The target is a ricin B lectin domain-containing protein from Streptomyces.

Target sequence: MAALSAAFLTATPAAHAAHAHANQQGASPVGSFVLANAGQHKVLCADPNSNRATVEPLTANIDPYCLWRQNGSDNQLTMYSPAKRMVLSLSHSKPFSNGEQVFLEPGTGASYQQWHWGHSGGSGLIGLPLLAYDDQDFNLNAHNGYATITRSNQPTRQDQSWSTISVG

The starting design is a 75-residue minibinder: SEDEERKARGWAMFQQEAEKLFKAKRRAKRFVRRKYGNSKKGRKLLRKIDKIFKKILKALHKKFPPDEPYEGDDD

Predicted complex (target, then binder):
Amino acid sequence: MAALSAAFLTATPAAHAAHAHANQQGASPVGSFVLANAGQHKVLCADPNSNRATVEPLTANIDPYCLWRQNGSDNQLTMYSPAKRMVLSLSHSKPFSNGEQVFLEPGTGASYQQWHWGHSGGSGLIGLPLLAYDDQDFNLNAHNGYATITRSNQPTRQDQSWSTISVG
Amino acid sequence: SEDEERKARGWAMFQQEAEKLFKAKRRAKRFVRRKYGNSKKGRKLLRKIDKIFKKILKALHKKFPPDEPYEGDDD
Repeated sequence: MAALSAAFLTATPAAHAAHAHANQQGASPVGSFVLANAGQHKVLCADPNSNRATVEPLTANIDPYCLWRQNGSDNQLTMYSPAKRMVLSLSHSKPFSNGEQVFLEPGTGASYQQWHWGHSGGSGLIGLPLLAYDDQDFNLNAHNGYATITRSNQPTRQDQSWSTISVG
Repeated sequence: SEDEERKARGWAMFQQEAEKLFKAKRRAKRFVRRKYGNSKKGRKLLRKIDKIFKKILKALHKKFPPDEPYEGDDD
């Protein structure tokens, strides 16, 4: 199952189903993972040529720009790209709209650069929604090769459902 | 629905097997590096491992197909 600390330490429905490489070291590159969109076999990447976050097919030879590290708790975290040396970020604080782009930006501690692992909402899916910290009605979404945010669904849709796969 | 449950089970199996695959690949590459160091033979074997594991992952995608057509490793 996902390598999320909160997913294993909280009573989240998905956490008891499968654990990935359980012991993620939140701040360590050794604990780096790909963030996979459940059911689509695609992973979140930091575009090396722009400040956009993309969603690319999962391949056997992992592009370093598709490796992530979580810093902070599952309830308030940053998602750091070691290759880009930037964090997954929205461009502004709430309010948000469906389809807003997600970027890579230098980390500042801003609330719109923070995320929150949610619960499956009874979906039975292995992955979990990654919610915007500023407004947890919105979560990370995969759309047309790009990462966006969209309003959360009940139950969570597969294009809004993410899990970690430890790669080394 | 039943379709959603089947897809969730397929994804769970894919995720679990993919993690095992990446772990096995890492172990194989570590063995080659330990035995042959940074030699030409070592680098050749590392590339062979990369190619073998690409084929295995491709087969894994077919066994547990995604909701959308997979475009993965094409090189």

The site combines strands and loops, mainly from three stretches of the target: A36 to K42, P57 to I62, and S163 to G168. The binder meets them with two helices and a trailing loop. All structures and binding outcomes here are computed predictions, not laboratory measurements.

The first candidate is G72W, at a binder loop glycine that grazes target P57 and T59. In this binder, the substitution is predicted to impair binding. The variant cannot be placed reliably on the target, so contacts offer no explanation; the loop may need glycine's flexibility or small size.

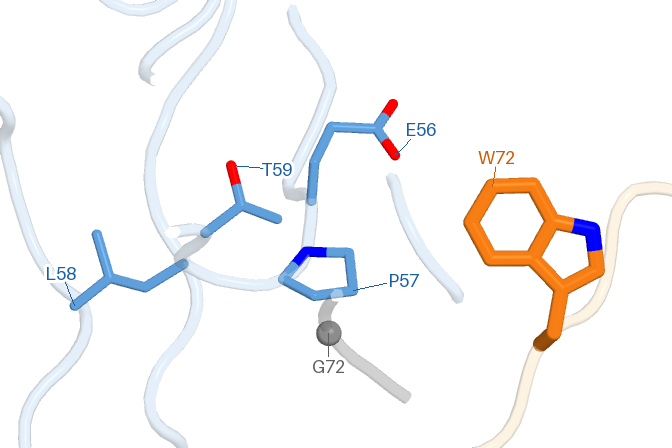
G72W laid onto the earlier pose near target E56, P57, L58 and T59, with the old side chain gray, the new one orange and target residues blue. These views use one predicted model apiece and draw its polar contacts as dashes; the description keeps to bonds found in a majority of the models.

Q15L changes a helix 1 glutamine that hydrogen-bonds to target S163 and the T164 backbone and rests against I165. The predicted outcome is a gain of affinity, and Q15L is carried forward. Leucine lies against target A36 and I165. The binder shifts, and its W11 gains a hydrogen bond to the target's N37 backbone while leaving G39 and I126. This patch probably suits a nonpolar side chain, which is cheaper to remove from water than an amide.

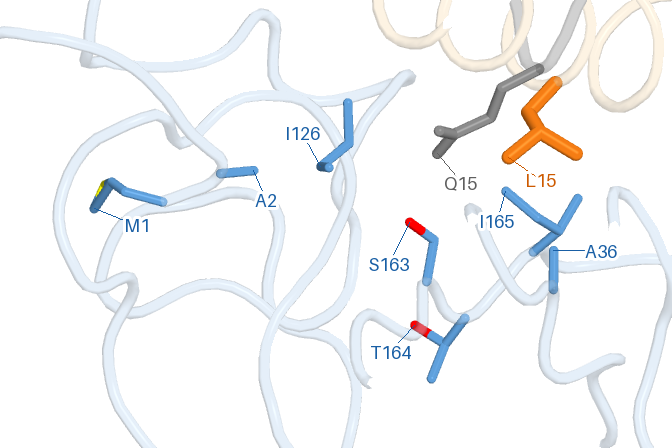
Q15L among target residues including A36, S163, T164 and I165.

K25T replaces a helix 1 lysine that hydrogen-bonds to target N61 and the A60 backbone. It seems to diminish predicted affinity. Threonine makes no lasting contact, and in the shifted pose binder L15 leaves target A36 while binder E19 loses its hydrogen bond to target S166. A short, beta-branched residue may both lack reach and unsettle the helix.

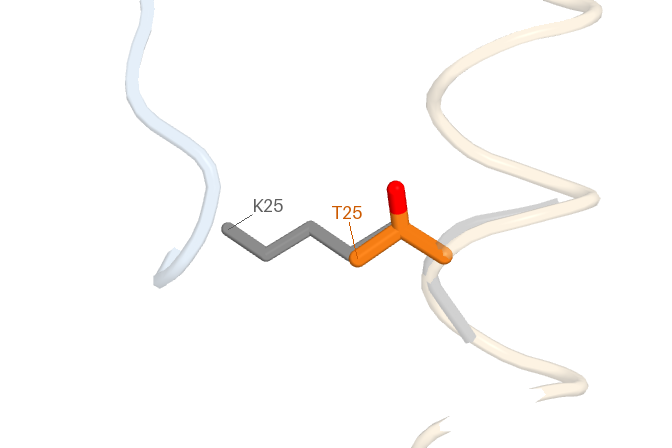
K25T in the new pose, with no target residue near enough to draw.

A12W enlarges a helix 1 alanine that just brushes target L125. Against the best design so far, it is modelled as an equally good binder. Tryptophan reaches target I126 as binder A8 loses it, so one contact may simply replace another. Ties like this are not carried forward.

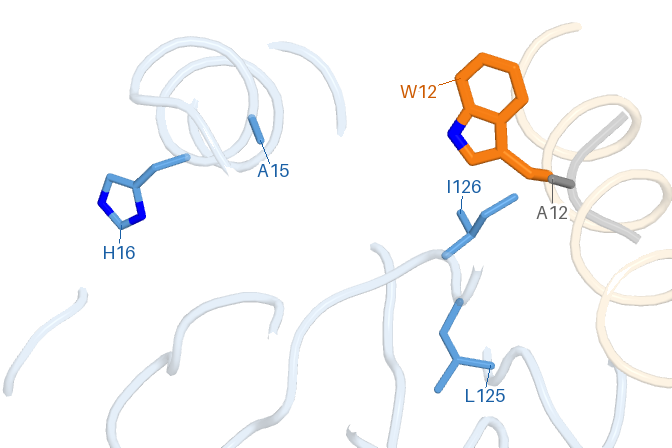
A12W beside target A15, H16, L125 and I126.

Y70T alters a binder loop tyrosine that has no stable target contact in the best design so far. The computed grip is neither tighter nor looser. Threonine also stays clear of the target, suggesting that the ring contributes little.

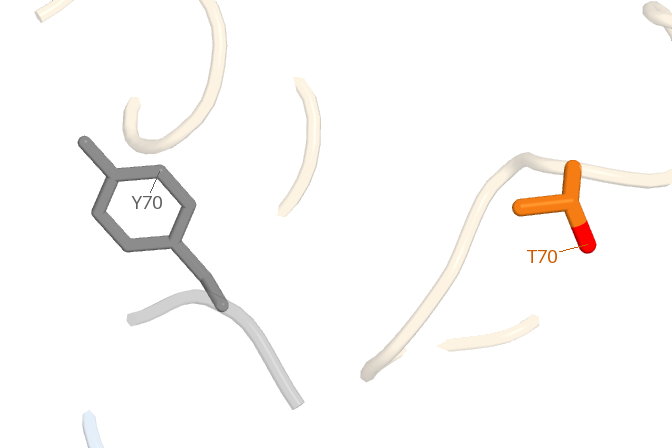
Y70T in the new pose, with no target residue within drawing range.

F22V shrinks a helix 1 phenylalanine nestled among target L58, A60, I62 and V167. This substitution is predicted to impair binding severely, and no dependable pose emerges. The ring spans nonpolar residues from two stretches of the target, and valine is probably too small to bridge them.

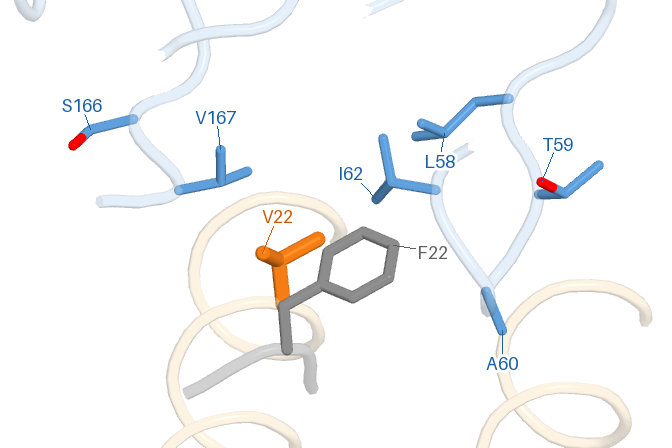
F22V with target residues including L58, A60, I62 and V167.

R26A trims a helix 1 arginine that lies against target G168 and hydrogen-bonds to its backbone. The prediction is a gain of affinity, so R26A joins Q15L. Alanine still touches target G168 in a shifted pose, without the hydrogen bond. That bond may not repay the cost of immobilizing a long side chain, and alanine also favors helices.

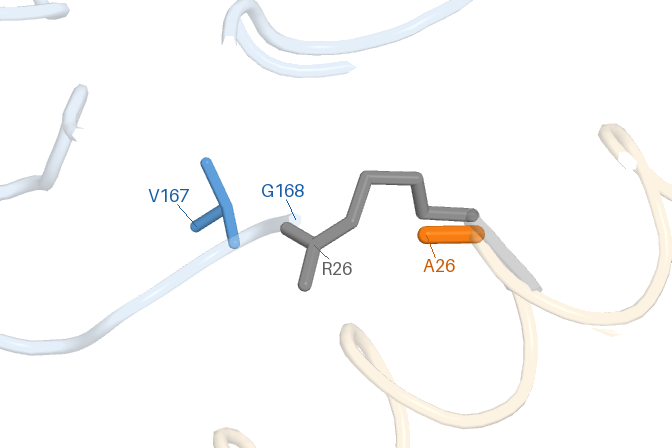
R26A in the new pose beside target V167 and G168.

W11T removes a helix 1 tryptophan that covers target A36, A38 and H41 and hydrogen-bonds to the N37 backbone. It seems to diminish modelled affinity greatly. Threonine touches only target A38, bonding to its backbone, while binder L15 and E19 lose contact with target I165 and S166, respectively. A replacement hydrogen bond apparently cannot make up for the broad aromatic surface.

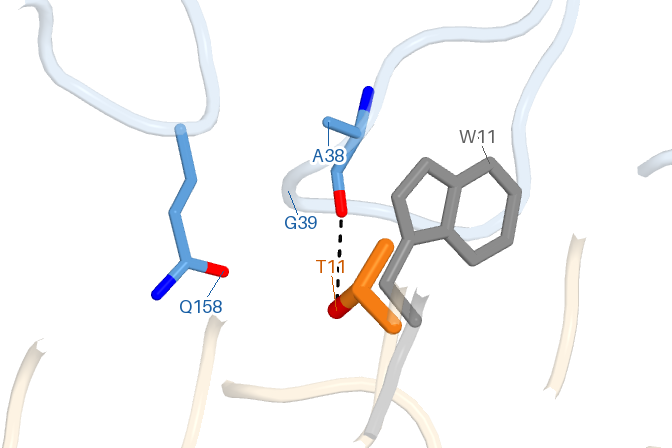
W11T in the new pose near target A38, G39 and Q158.

E19D shortens a helix 1 glutamate that leans on target I165 and S166 and hydrogen-bonds to the S166 backbone. Versus the best design so far, this candidate is expected to be a far weaker binder. Aspartate only skims those residues, and binder W11, L15 and A26 also trade or lose contacts. Since the charge is unchanged, reach is the likely issue: one methylene group can decide whether a hydrogen bond forms.

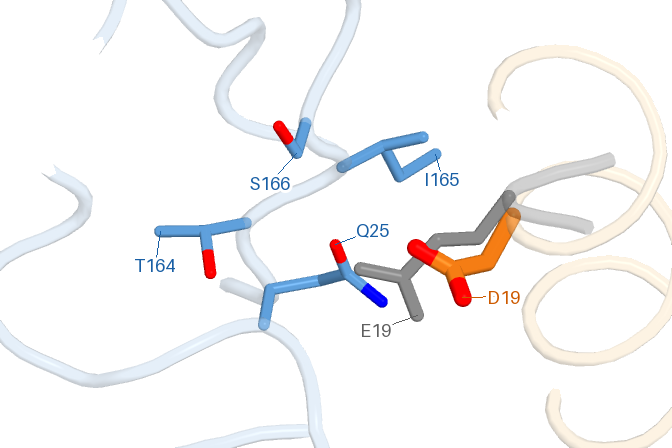
E19D with target Q25, T164, I165 and S166.

P65M replaces a binder loop proline that makes no persistent target contact. The predicted grip is much tighter than before, and P65M is kept alongside Q15L and R26A. Methionine settles against target H41, which also gains a hydrogen bond from binder E68, although binder W11 leaves target A36. The added nonpolar contact may help directly, and removing proline's constraint may let the loop fit better.

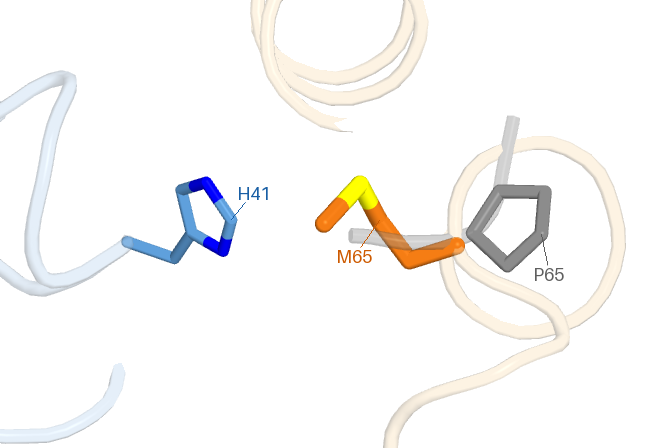
P65M next to target H41.

M13K puts a charge on a helix 1 position with no regular target partner. It is predicted to have no effect on binding. Lysine finds no partner either, which probably explains the tolerance.

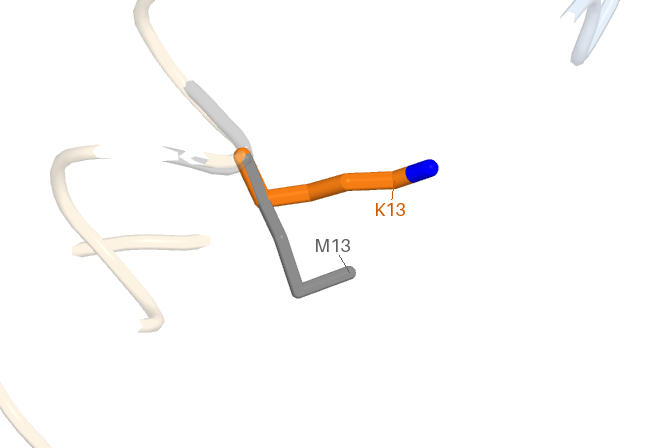
M13K in the new pose, with no target residue close enough to show.

E5Q neutralizes a helix 1 glutamate that does not consistently meet the target. The computed outcome is no change in affinity. Glutamine is similarly unengaged, so this charge appears dispensable.

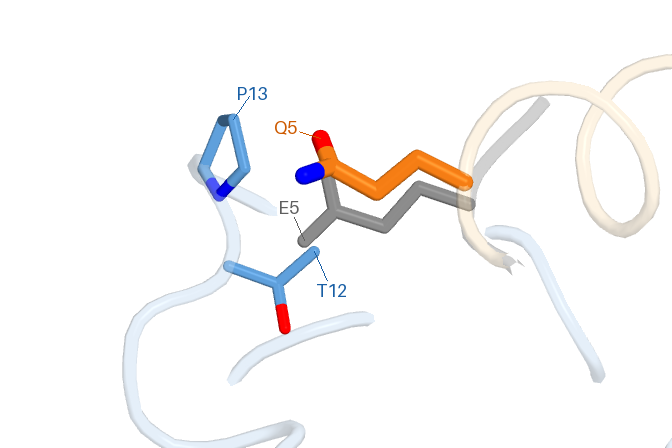
E5Q in the new pose, with target T12 and P13.

E4D shortens a helix 1 glutamate in glancing contact with target Q158. It seems to leave predicted affinity intact. The aspartate's backbone hydrogen-bonds to target Q158, but such a bond at the rim may be worth little more than one to water.

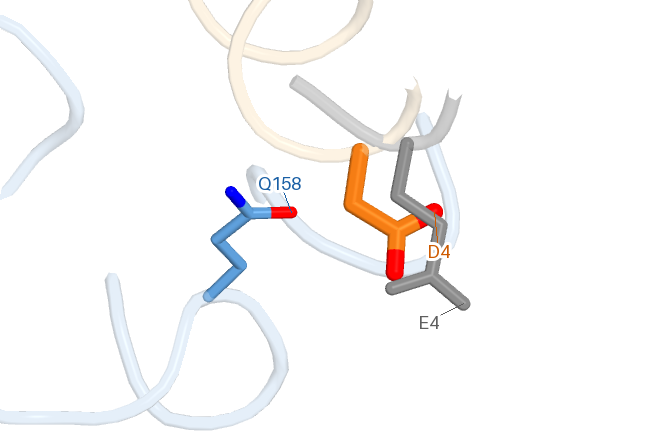
E4D beside target Q158.

L15V revisits the binder leucine resting on target A36 and I165. Compared with the best design so far, it is predicted to bind about equally well. Valine keeps target I165 and exchanges A36 for I126. Taken with Q15L, this suggests that nonpolar character matters more here than exact shape.

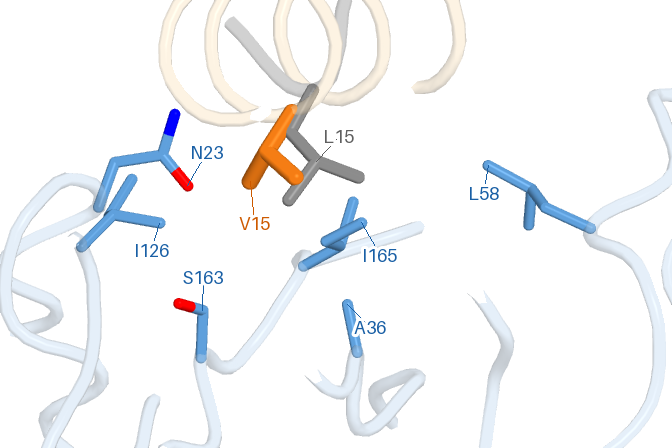
L15V among target residues including A36, I126 and I165.

K54R swaps a helix 2 lysine lying against target A60. The modelled grip is about the same as before. Arginine keeps that contact, and either long, positive side chain seems able to supply it.

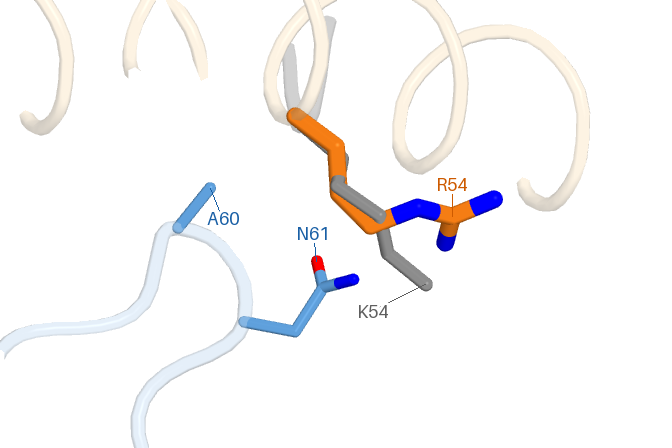
K54R near target A60 and N61.

D50N removes the charge from a helix 2 aspartate that abuts target N61. The substitution is expected to leave binding unaffected. Asparagine meets target N61 only faintly, suggesting that this contact carries little weight.

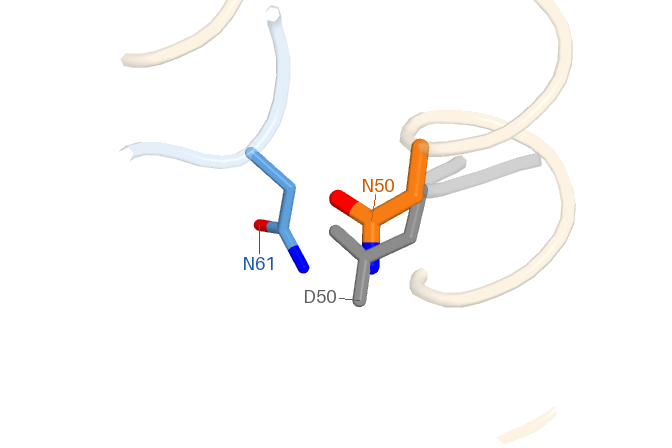
D50N next to target N61.

K25M returns to the binder lysine that hydrogen-bonds to target N61 and the A60 backbone. The predicted outcome is no change in affinity. Methionine merely grazes target A60, whose backbone now bonds to binder D73. Lysine's hydrogen bonds thus look replaceable. Methionine may fare better than threonine because it is long and comfortable in a helix, or because the loop compensates.

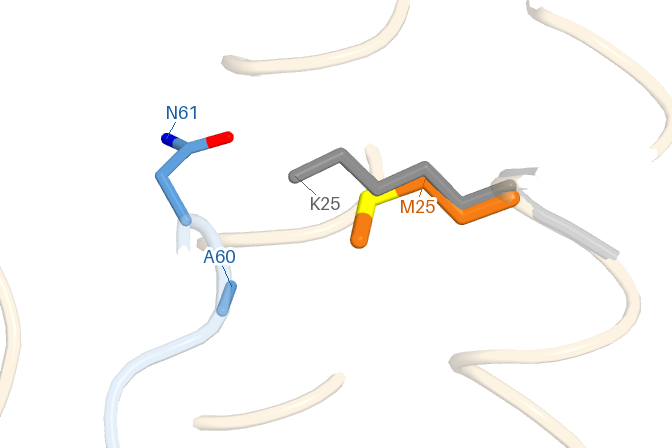
K25M beside target A60 and N61.

The best design overall is Q15L+R26A+P65M, predicted to bind far better than the start, with a confidently modelled interface.

Final sequence: SEDEERKARGWAMFLQEAEKLFKAKARAKRFVRRKYGNSKKGRKLLRKIDKIFKKILKALHKKFMPDEPYEGDDD

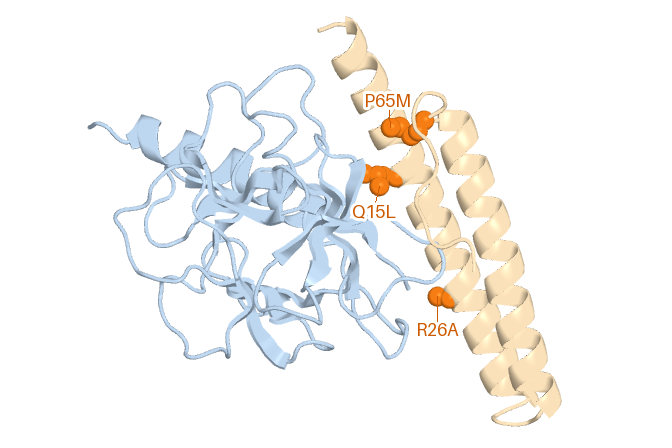
The final complex, with the target pale blue, the binder pale orange and the substituted side chains as orange spheres.

The predictions favor an interface carried by binder helix 1. That means a broad aromatic W11 against target A38 and H41, an E19 long enough to reach the target's S166 backbone, and a large nonpolar F22 bridging target L58, I62 and V167. They also favor leucine or valine at binder position 15 against target I165, alanine over arginine at binder position 26, and methionine at binder position 65 against target H41.

Binder position 25 accepts the long side chains of lysine and methionine, while the substitutions tried at binder positions 4, 5, 12, 13, 50, 54 and 70 make little predicted difference. Above all, the predictions argue against shrinking the binder's W11, E19 or F22, and they also disfavor threonine at its position 25 and tryptophan in place of its loop glycine G72.